Q: The target is an acylphosphatase from Bacteroidota, or possibly one domain of it: MPVKSIFLVIAGRVQGVGYRYFAQHKAVELNLSGWVKNTPDGKVEIEATGEPENLNVFVGWMKIGPARAIIKTFAVSEITPTRTFTNFTIR

The starting binder is a nanobody: QLQLVESGGGLVQAGGSMRLSCAASGSIINSINGWHRQAPGKQRELVAAIYRESTYYDDSVKGRFTISRDNTKNTVYLQMNSLKVEDTAVYYCARIDLNYNGDEYWGQGTQVTVSS

This is the structural model for those sequences.
Amino acid sequence: MPVKSIFLVIAGRVQGVGYRYFAQHKAVELNLSGWVKNTPDGKVEIEATGEPENLNVFVGWMKIGPARAIIKTFAVSEITPTRTFTNFTIR
Amino acid sequence: QLQLVESGGGLVQAGGSMRLSCAASGSIINSINGWHRQAPGKQRELVAAIYRESTYYDDSVKGRFTISRDNTKNTVYLQMNSLKVEDTAVYYCARIDLNYNGDEYWGQGTQVTVSS
Repeated sequence: MPVKSIFLVIAGRVQGVGYRYFAQHKAVELNLSGWVKNTPDGKVEIEATGEPENLNVFVGWMKIGPARAIIKTFAVSEITPTRTFTNFTIR
Repeated sequence: QLQLVESGGGLVQAGGSMRLSCAASGSIINSINGWHRQAPGKQRELVAAIYRESTYYDDSVKGRFTISRDNTKNTVYLQMNSLKVEDTAVYYCARIDLNYNGDEYWGQGTQVTVSS
């Protein structure tokens, strides 16, 4: 299968707990490209592109989160890639 | 139905060591496995997690705790060294299956008490 792109929206106690750095670290380990950001309404959003198997592992890690995160809702959708990313950045 | 059973908890003096085990009733190969803890009056928090060679540790336990797994015994371990009173908590093992649904499983918990 070719690479796949997903979009995640995570809500709960997910800002100010190291979530974005946790996401970036795991994405790099899994050879994923894209980005992670905090939203003004207190959520975390992620776009990630890579091999489907690695994306499944990434989603698993994002459901765990860093030690101080408390995840109340977790949404995943497959998306059409919006553009090519060469790395995984914190926005 | 998959089950996770913790063992190895108990009472230990500060500075001591303890090993927790989490036995799964099925294969752990395609899952992320971890240990969480909950101290009285506090929220449950992740301590450590492992998938293959990839690990995560909470900063408060780095260098003191080591997570590992034995795929042939379907068991995940948490080796806890240099224990501190603040490590006192109920420790839960957890598992996330790497399938489309990301099914989560939790053990019943084992008490770890560190005395000064």

Where does it sit?

A: On a mostly helical patch around target Val57, Trp61 and Ile64, flanked by Lys26, Glu29 and the Gly65 to Arg68 loop. All structures and outcomes here are computed predictions, untested by experiment. Numbering is sequential along each chain and follows no antibody scheme.

Q: What do I50V and Y56N do?

A: In CDR2, Ile50 grazes target Trp61, while Tyr56 packs against target Phe22, Trp61 and Pro66 and hydrogen-bonds to Ala67's backbone. Predicted affinity increases, and both swaps carry forward. Val50 still grazes Trp61, and binder Asn56 rests on that ring and bonds to target Gly65's backbone. Neither swap can be credited alone.

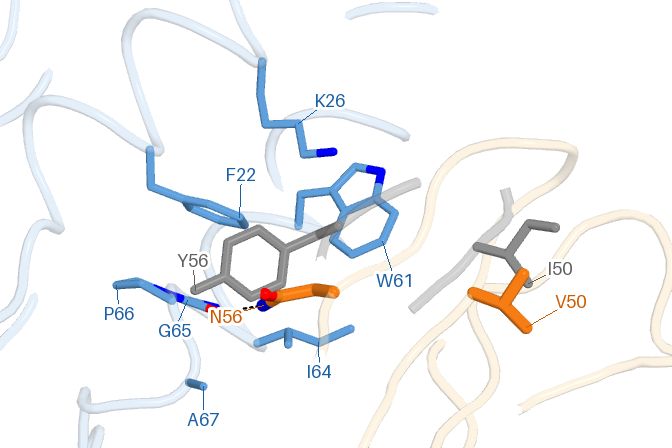
Y56N and I50V near target Phe22, Trp61 and Gly65, with old side chains gray, new ones orange and target residues blue. In every panel, a dashed line is a polar contact in that particular model; only those that persist from model to model count as bonds in the text.

Q: And I32V, V50I and I96V?

A: CDR1's Ile32 lies against target Gly60, Trp61 and Ile64, CDR3's Ile96 against Gly60, Lys63 and Ile64, and Val50 brushes Trp61. Predicted affinity falls sharply, with no reliable placement. Shortening both isoleucines may loosen the hydrophobic packing.

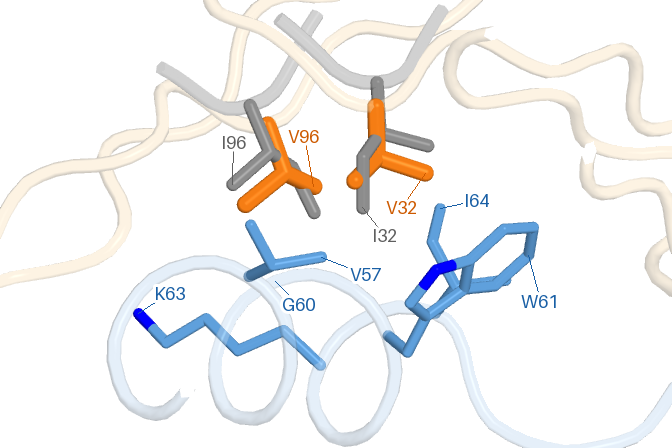
I32V and I96V beside target Gly60, Trp61, Lys63 and Ile64.

Q: How about S54T with Y100W?

A: CDR2's Ser54 hydrogen-bonds to target Lys26, and CDR3's Tyr100 skims target Lys4 and Asn56. This variant is less likely to bind, by the model. Trp100 reaches target Ile6, Val76, Ser77 and Glu78, but the bonds to Lys26 and Gly65 disappear, perhaps outweighing the new packing.

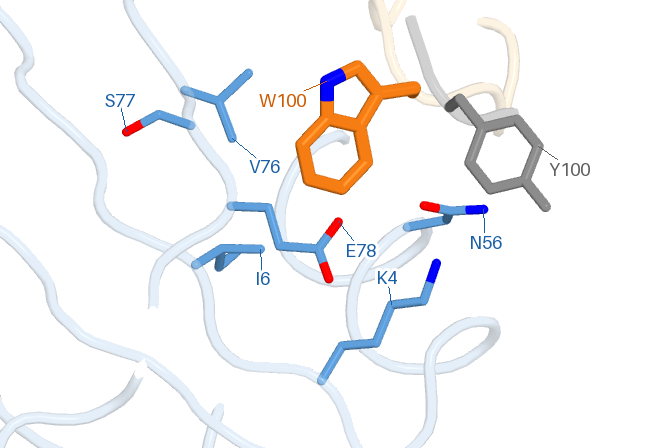
Y100W with target Ile6, Val76, Ser77 and Glu78.

Q: What happens with I32V and G102D?

A: Ile32 meets target Gly60, Trp61 and Ile64, and CDR3's Gly102 makes a backbone hydrogen bond to target Lys63. Predicted affinity decreases greatly. No dependable complex emerges to show which swap is responsible.

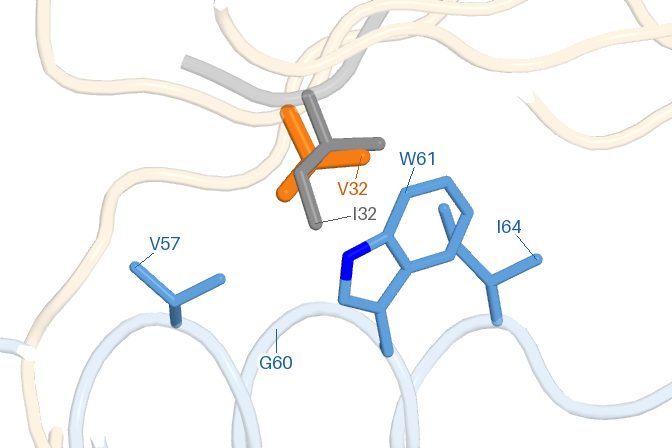
I32V near target Gly60, Trp61 and Ile64.

Q: And L98T?

A: Leu98, in CDR3, leans on target Val57. Predicted affinity is about level, and the swap is not kept. Threonine preserves that contact, which may suffice, though binder Ile96 leaves target Gly60 and binder Asn101 loses its bond to Lys63.

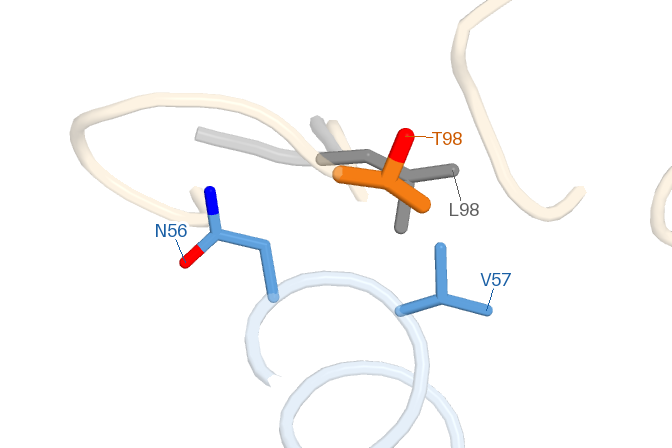
L98T beside target Asn56 and Val57.

Q: What of Y51R, N56F and N99D?

A: CDR2's Tyr51 covers target Val57 and Trp61, binder Asn56 engages Trp61 and Gly65, and CDR3's Asn99 just reaches the target's own Asn56. By the model, binding is far less likely, and the pose is uncertain. Placing a charge against hydrophobic residues is one possible cause.

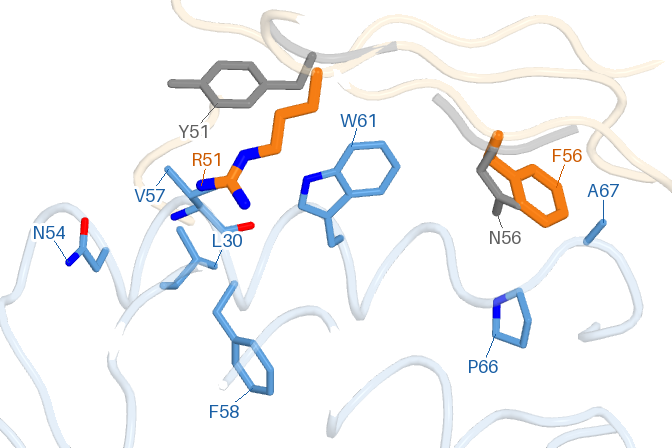
N56F and Y51R laid onto the earlier design's pose, near target Val57, Trp61 and Pro66.

Q: How do I32A, L98P and E104R fare?

A: Ile32 and Leu98 line the target helix from Val57 to Ile64, while CDR3's Glu104 brushes target Lys63. Predicted affinity falls steeply, leaving no trustworthy pose. Alanine could leave a cavity, and proline could distort the loop.

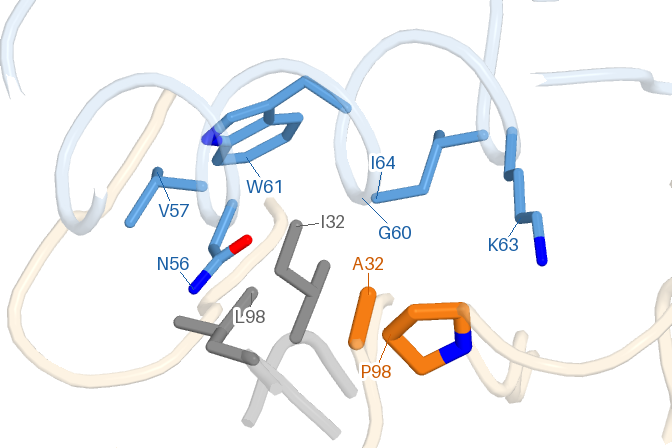
I32A and L98P near target Val57, Trp61 and Ile64.

Q: What about I32V alone?

A: Ile32 spans target Gly60, Trp61 and Ile64. Predicted affinity decreases. Valine keeps Gly60 and Ile64 but misses Trp61, and binder Ile96 loses Gly60, so isoleucine's extra carbon seems to complete the fit. The larger drop alongside G102D suggests that swap adds its own harm.

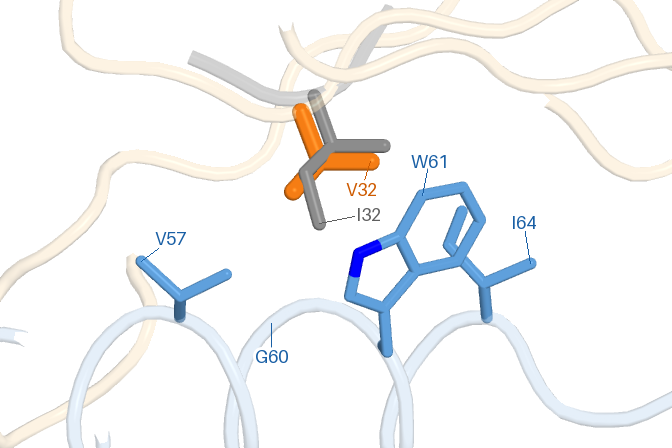
I32V with target Val57, Gly60, Trp61 and Ile64.

Q: And I32K?

A: The same isoleucine, nestled by target Trp61 and Ile64, becomes lysine. The variant is much less likely to bind, by the model, which cannot place it reliably. This nonpolar spot probably resists a buried charge.

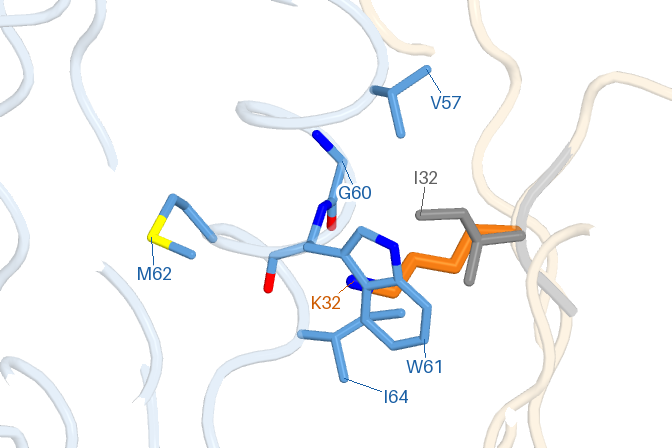
I32K laid onto the earlier design's pose, among target Gly60, Trp61 and Ile64.

Q: What do I32V, N56Y and I96V give?

A: Both isoleucines touch target Gly60 and Ile64, and binder Asn56 contacts target Trp61 and Gly65. There is a large fall in predicted affinity, without a settled pose. The earlier variant with both valines fares similarly, hinting at lost packing and saying little about the tyrosine.

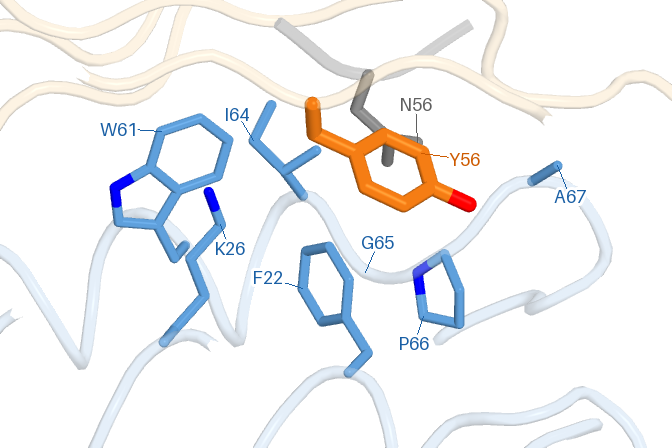
N56Y near target Phe22, Trp61, Gly65 and Ala67.

Q: How about A49L, Y51W and N56M?

A: All three CDR2 residues touch target Trp61, with Ala49 also meeting Ile64, Tyr51 meeting Val57, and binder Asn56 bonding to Gly65. Predicted affinity decreases sharply. The complex is too uncertain to read, but three larger side chains may crowd Trp61.

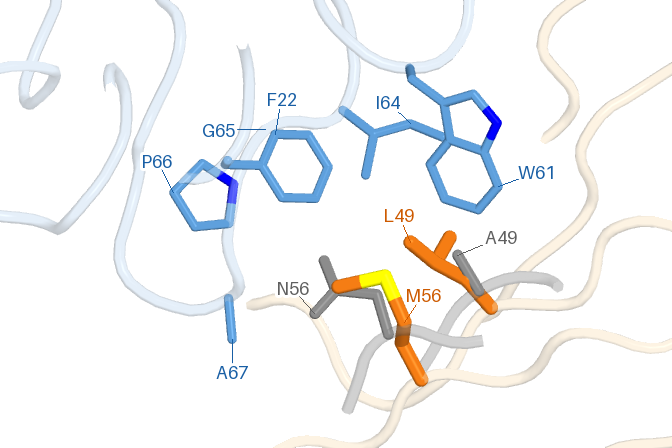
N56M and A49L around target Trp61, Ile64 and Gly65.

Q: And T55D, I96W and Y100N?

A: CDR2's Thr55 has no lasting contact, Ile96 lies on target Gly60, Lys63 and Ile64, and Tyr100 skims target Lys4 and Asn56. Predicted affinity rises, making this the best design so far. Asp55 makes a backbone hydrogen bond to target Lys26, Trp96 rests on Ile64, and Asn100 has no steady partner. Binder Ser54 gains contact with target Trp61, while Gly102 loses its bond to Lys63. The new bond or the broad ring may help, but their effects are not separated.

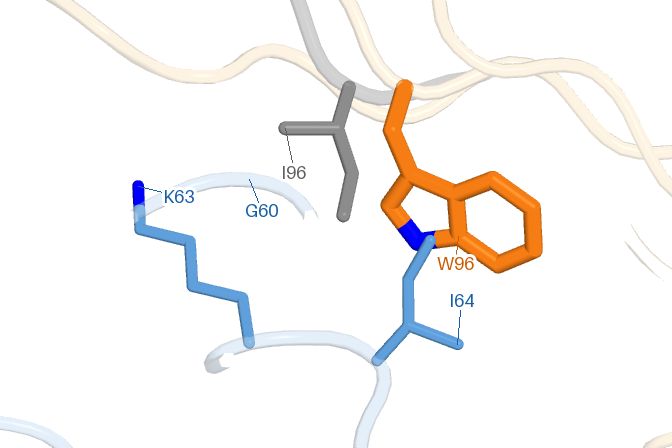
I96W beside target Gly60, Lys63 and Ile64.

Q: What does N56Y do on that design?

A: Binder Asn56 now touches target Phe22 and Trp61 and bonds to Gly65's backbone. Predicted affinity increases, and this return to the starting residue is kept. Tyrosine adds target Pro66 and bonds to Ala67's backbone instead, plausibly filling the site better. Binder Glu45 packs against target Arg68, Asp58 forms a salt bridge with it, and Leu98 makes a backbone bond to target Asn56, though binder Leu46 and Ser54 lose some packing. The earlier gain with Y56N may therefore reflect I50V or the different surrounding sequence.

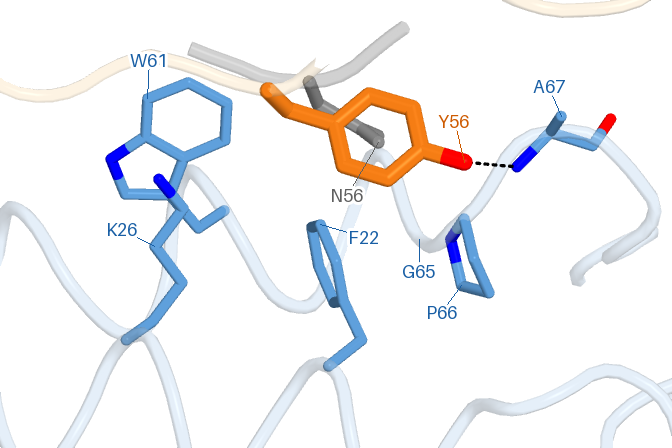
N56Y with target Phe22, Trp61, Pro66 and Ala67.

Q: And Y56F?

A: Tyr56 sets its ring against target Phe22, Trp61 and Pro66 and bonds to Ala67. Predicted affinity falls a long way. Phenylalanine retains the ring contacts but lacks the hydrogen bond, which points to the hydroxyl as an anchor.

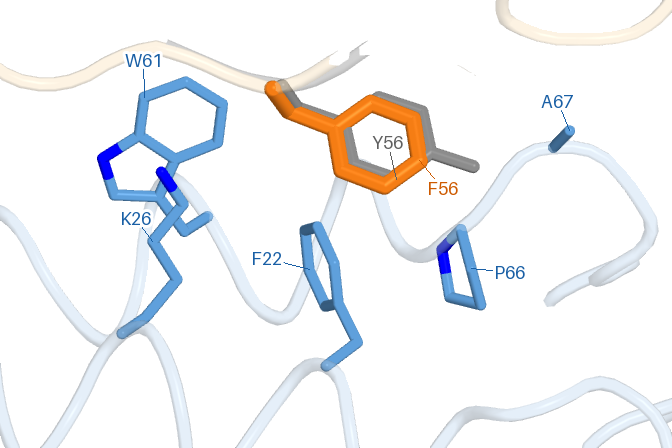
Y56F beside target Phe22, Trp61, Pro66 and Ala67.

Q: What about S54W?

A: Ser54 now hydrogen-bonds to target Lys26 and Glu29. By the model, the variant is less likely to bind. Tryptophan lies against Glu29 with neither bond, and binder Glu45 loses its packing with target Arg68. Bulk seems a poor substitute for hydrogen bonds at this charged edge.

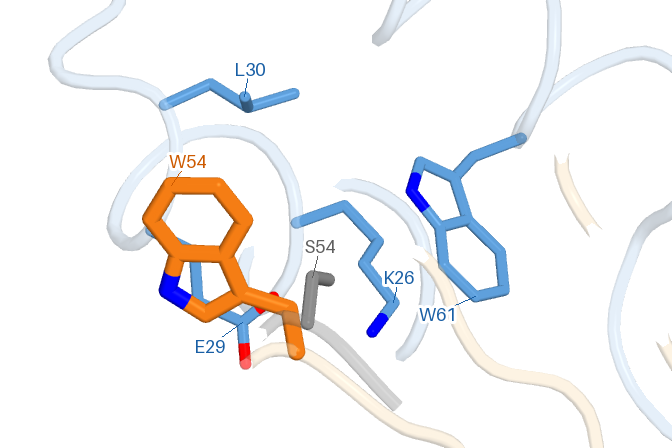
S54W near target Lys26 and Glu29.

Q: How does Y56F fare with L98D?

A: Tyr56 holds the target's aromatic patch and Ala67, while Leu98 touches target Val57 and bonds to target Asn56. Predicted affinity decreases greatly, and no clear pose remains. Losing the hydroxyl is already costly, and a charge beside Val57 may compound it.

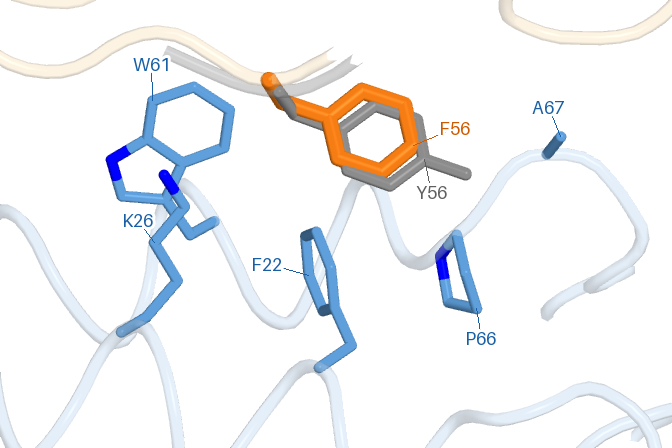
Y56F laid onto the earlier design's pose, near target Phe22, Trp61 and Ala67.

Q: And Y51F, D58R and L98I?

A: Tyr51 covers target Val57 and Trp61, CDR2's Asp58 touches Ala67 and pairs with Arg68, and Leu98 meets target Asn56 and Val57. Predicted affinity falls. The new side chains keep the packing, but position 98's backbone bond goes, and target Arg68 loses its salt bridges to both Asp58 and the framework's Glu45. Repulsion between the arginines may contribute.

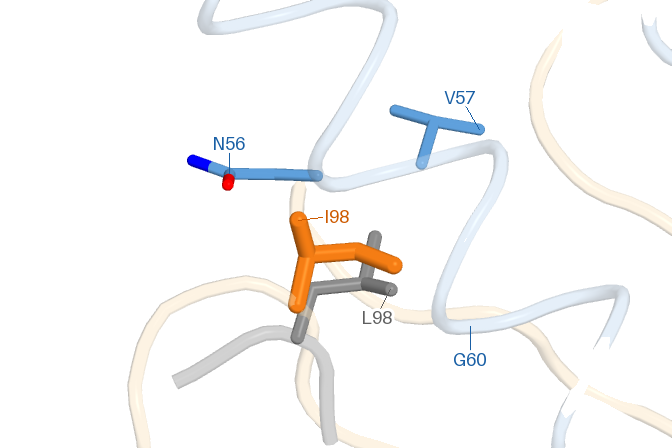
L98I beside target Asn56, Val57 and Gly60.

Q: Which design is best overall?

A: The one carrying I50V, T55D, I96W and Y100N, with Tyr56 restored. Its modelled interface is confident, and its predicted affinity is far above the start's: QLQLVESGGGLVQAGGSMRLSCAASGSIINSINGWHRQAPGKQRELVAAVYRESDYYDDSVKGRFTISRDNTKNTVYLQMNSLKVEDTAVYYCARWDLNNNGDEYWGQGTQVTVSS

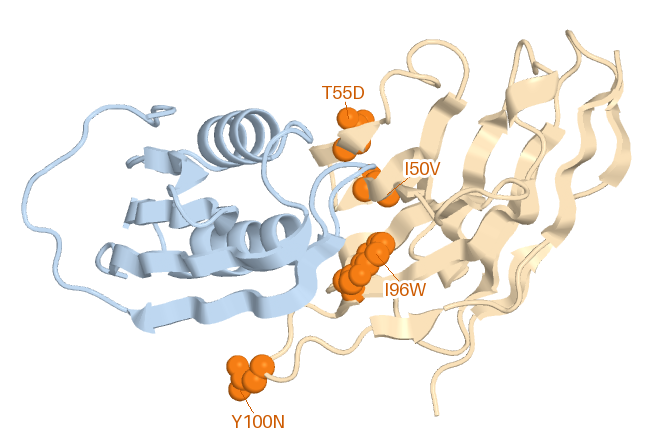
The final complex, with the target pale blue, the binder pale orange and side chains that differ from the start as orange spheres.

Q: What does this target want from a binder?

A: The predictions favor close hydrophobic packing around target Val57, Trp61 and Ile64, supplied by binder Ile32, Ala49, Tyr51, Trp96 and Leu98. Single swaps give the clearest preferences: isoleucine over valine or lysine at 32, tyrosine with its hydroxyl at 56, and small, polar serine over tryptophan at 54, facing target Lys26 and Glu29. Position 98 tolerates threonine in the one setting tried.

Less directly, they favor acidic Glu45 and Asp58 near target Arg68 and a backbone bond from position 55 to Lys26. Combined swaps also argue against shrinking 32 and 96 together, crowding Trp61, or putting charges on the hydrophobic patch.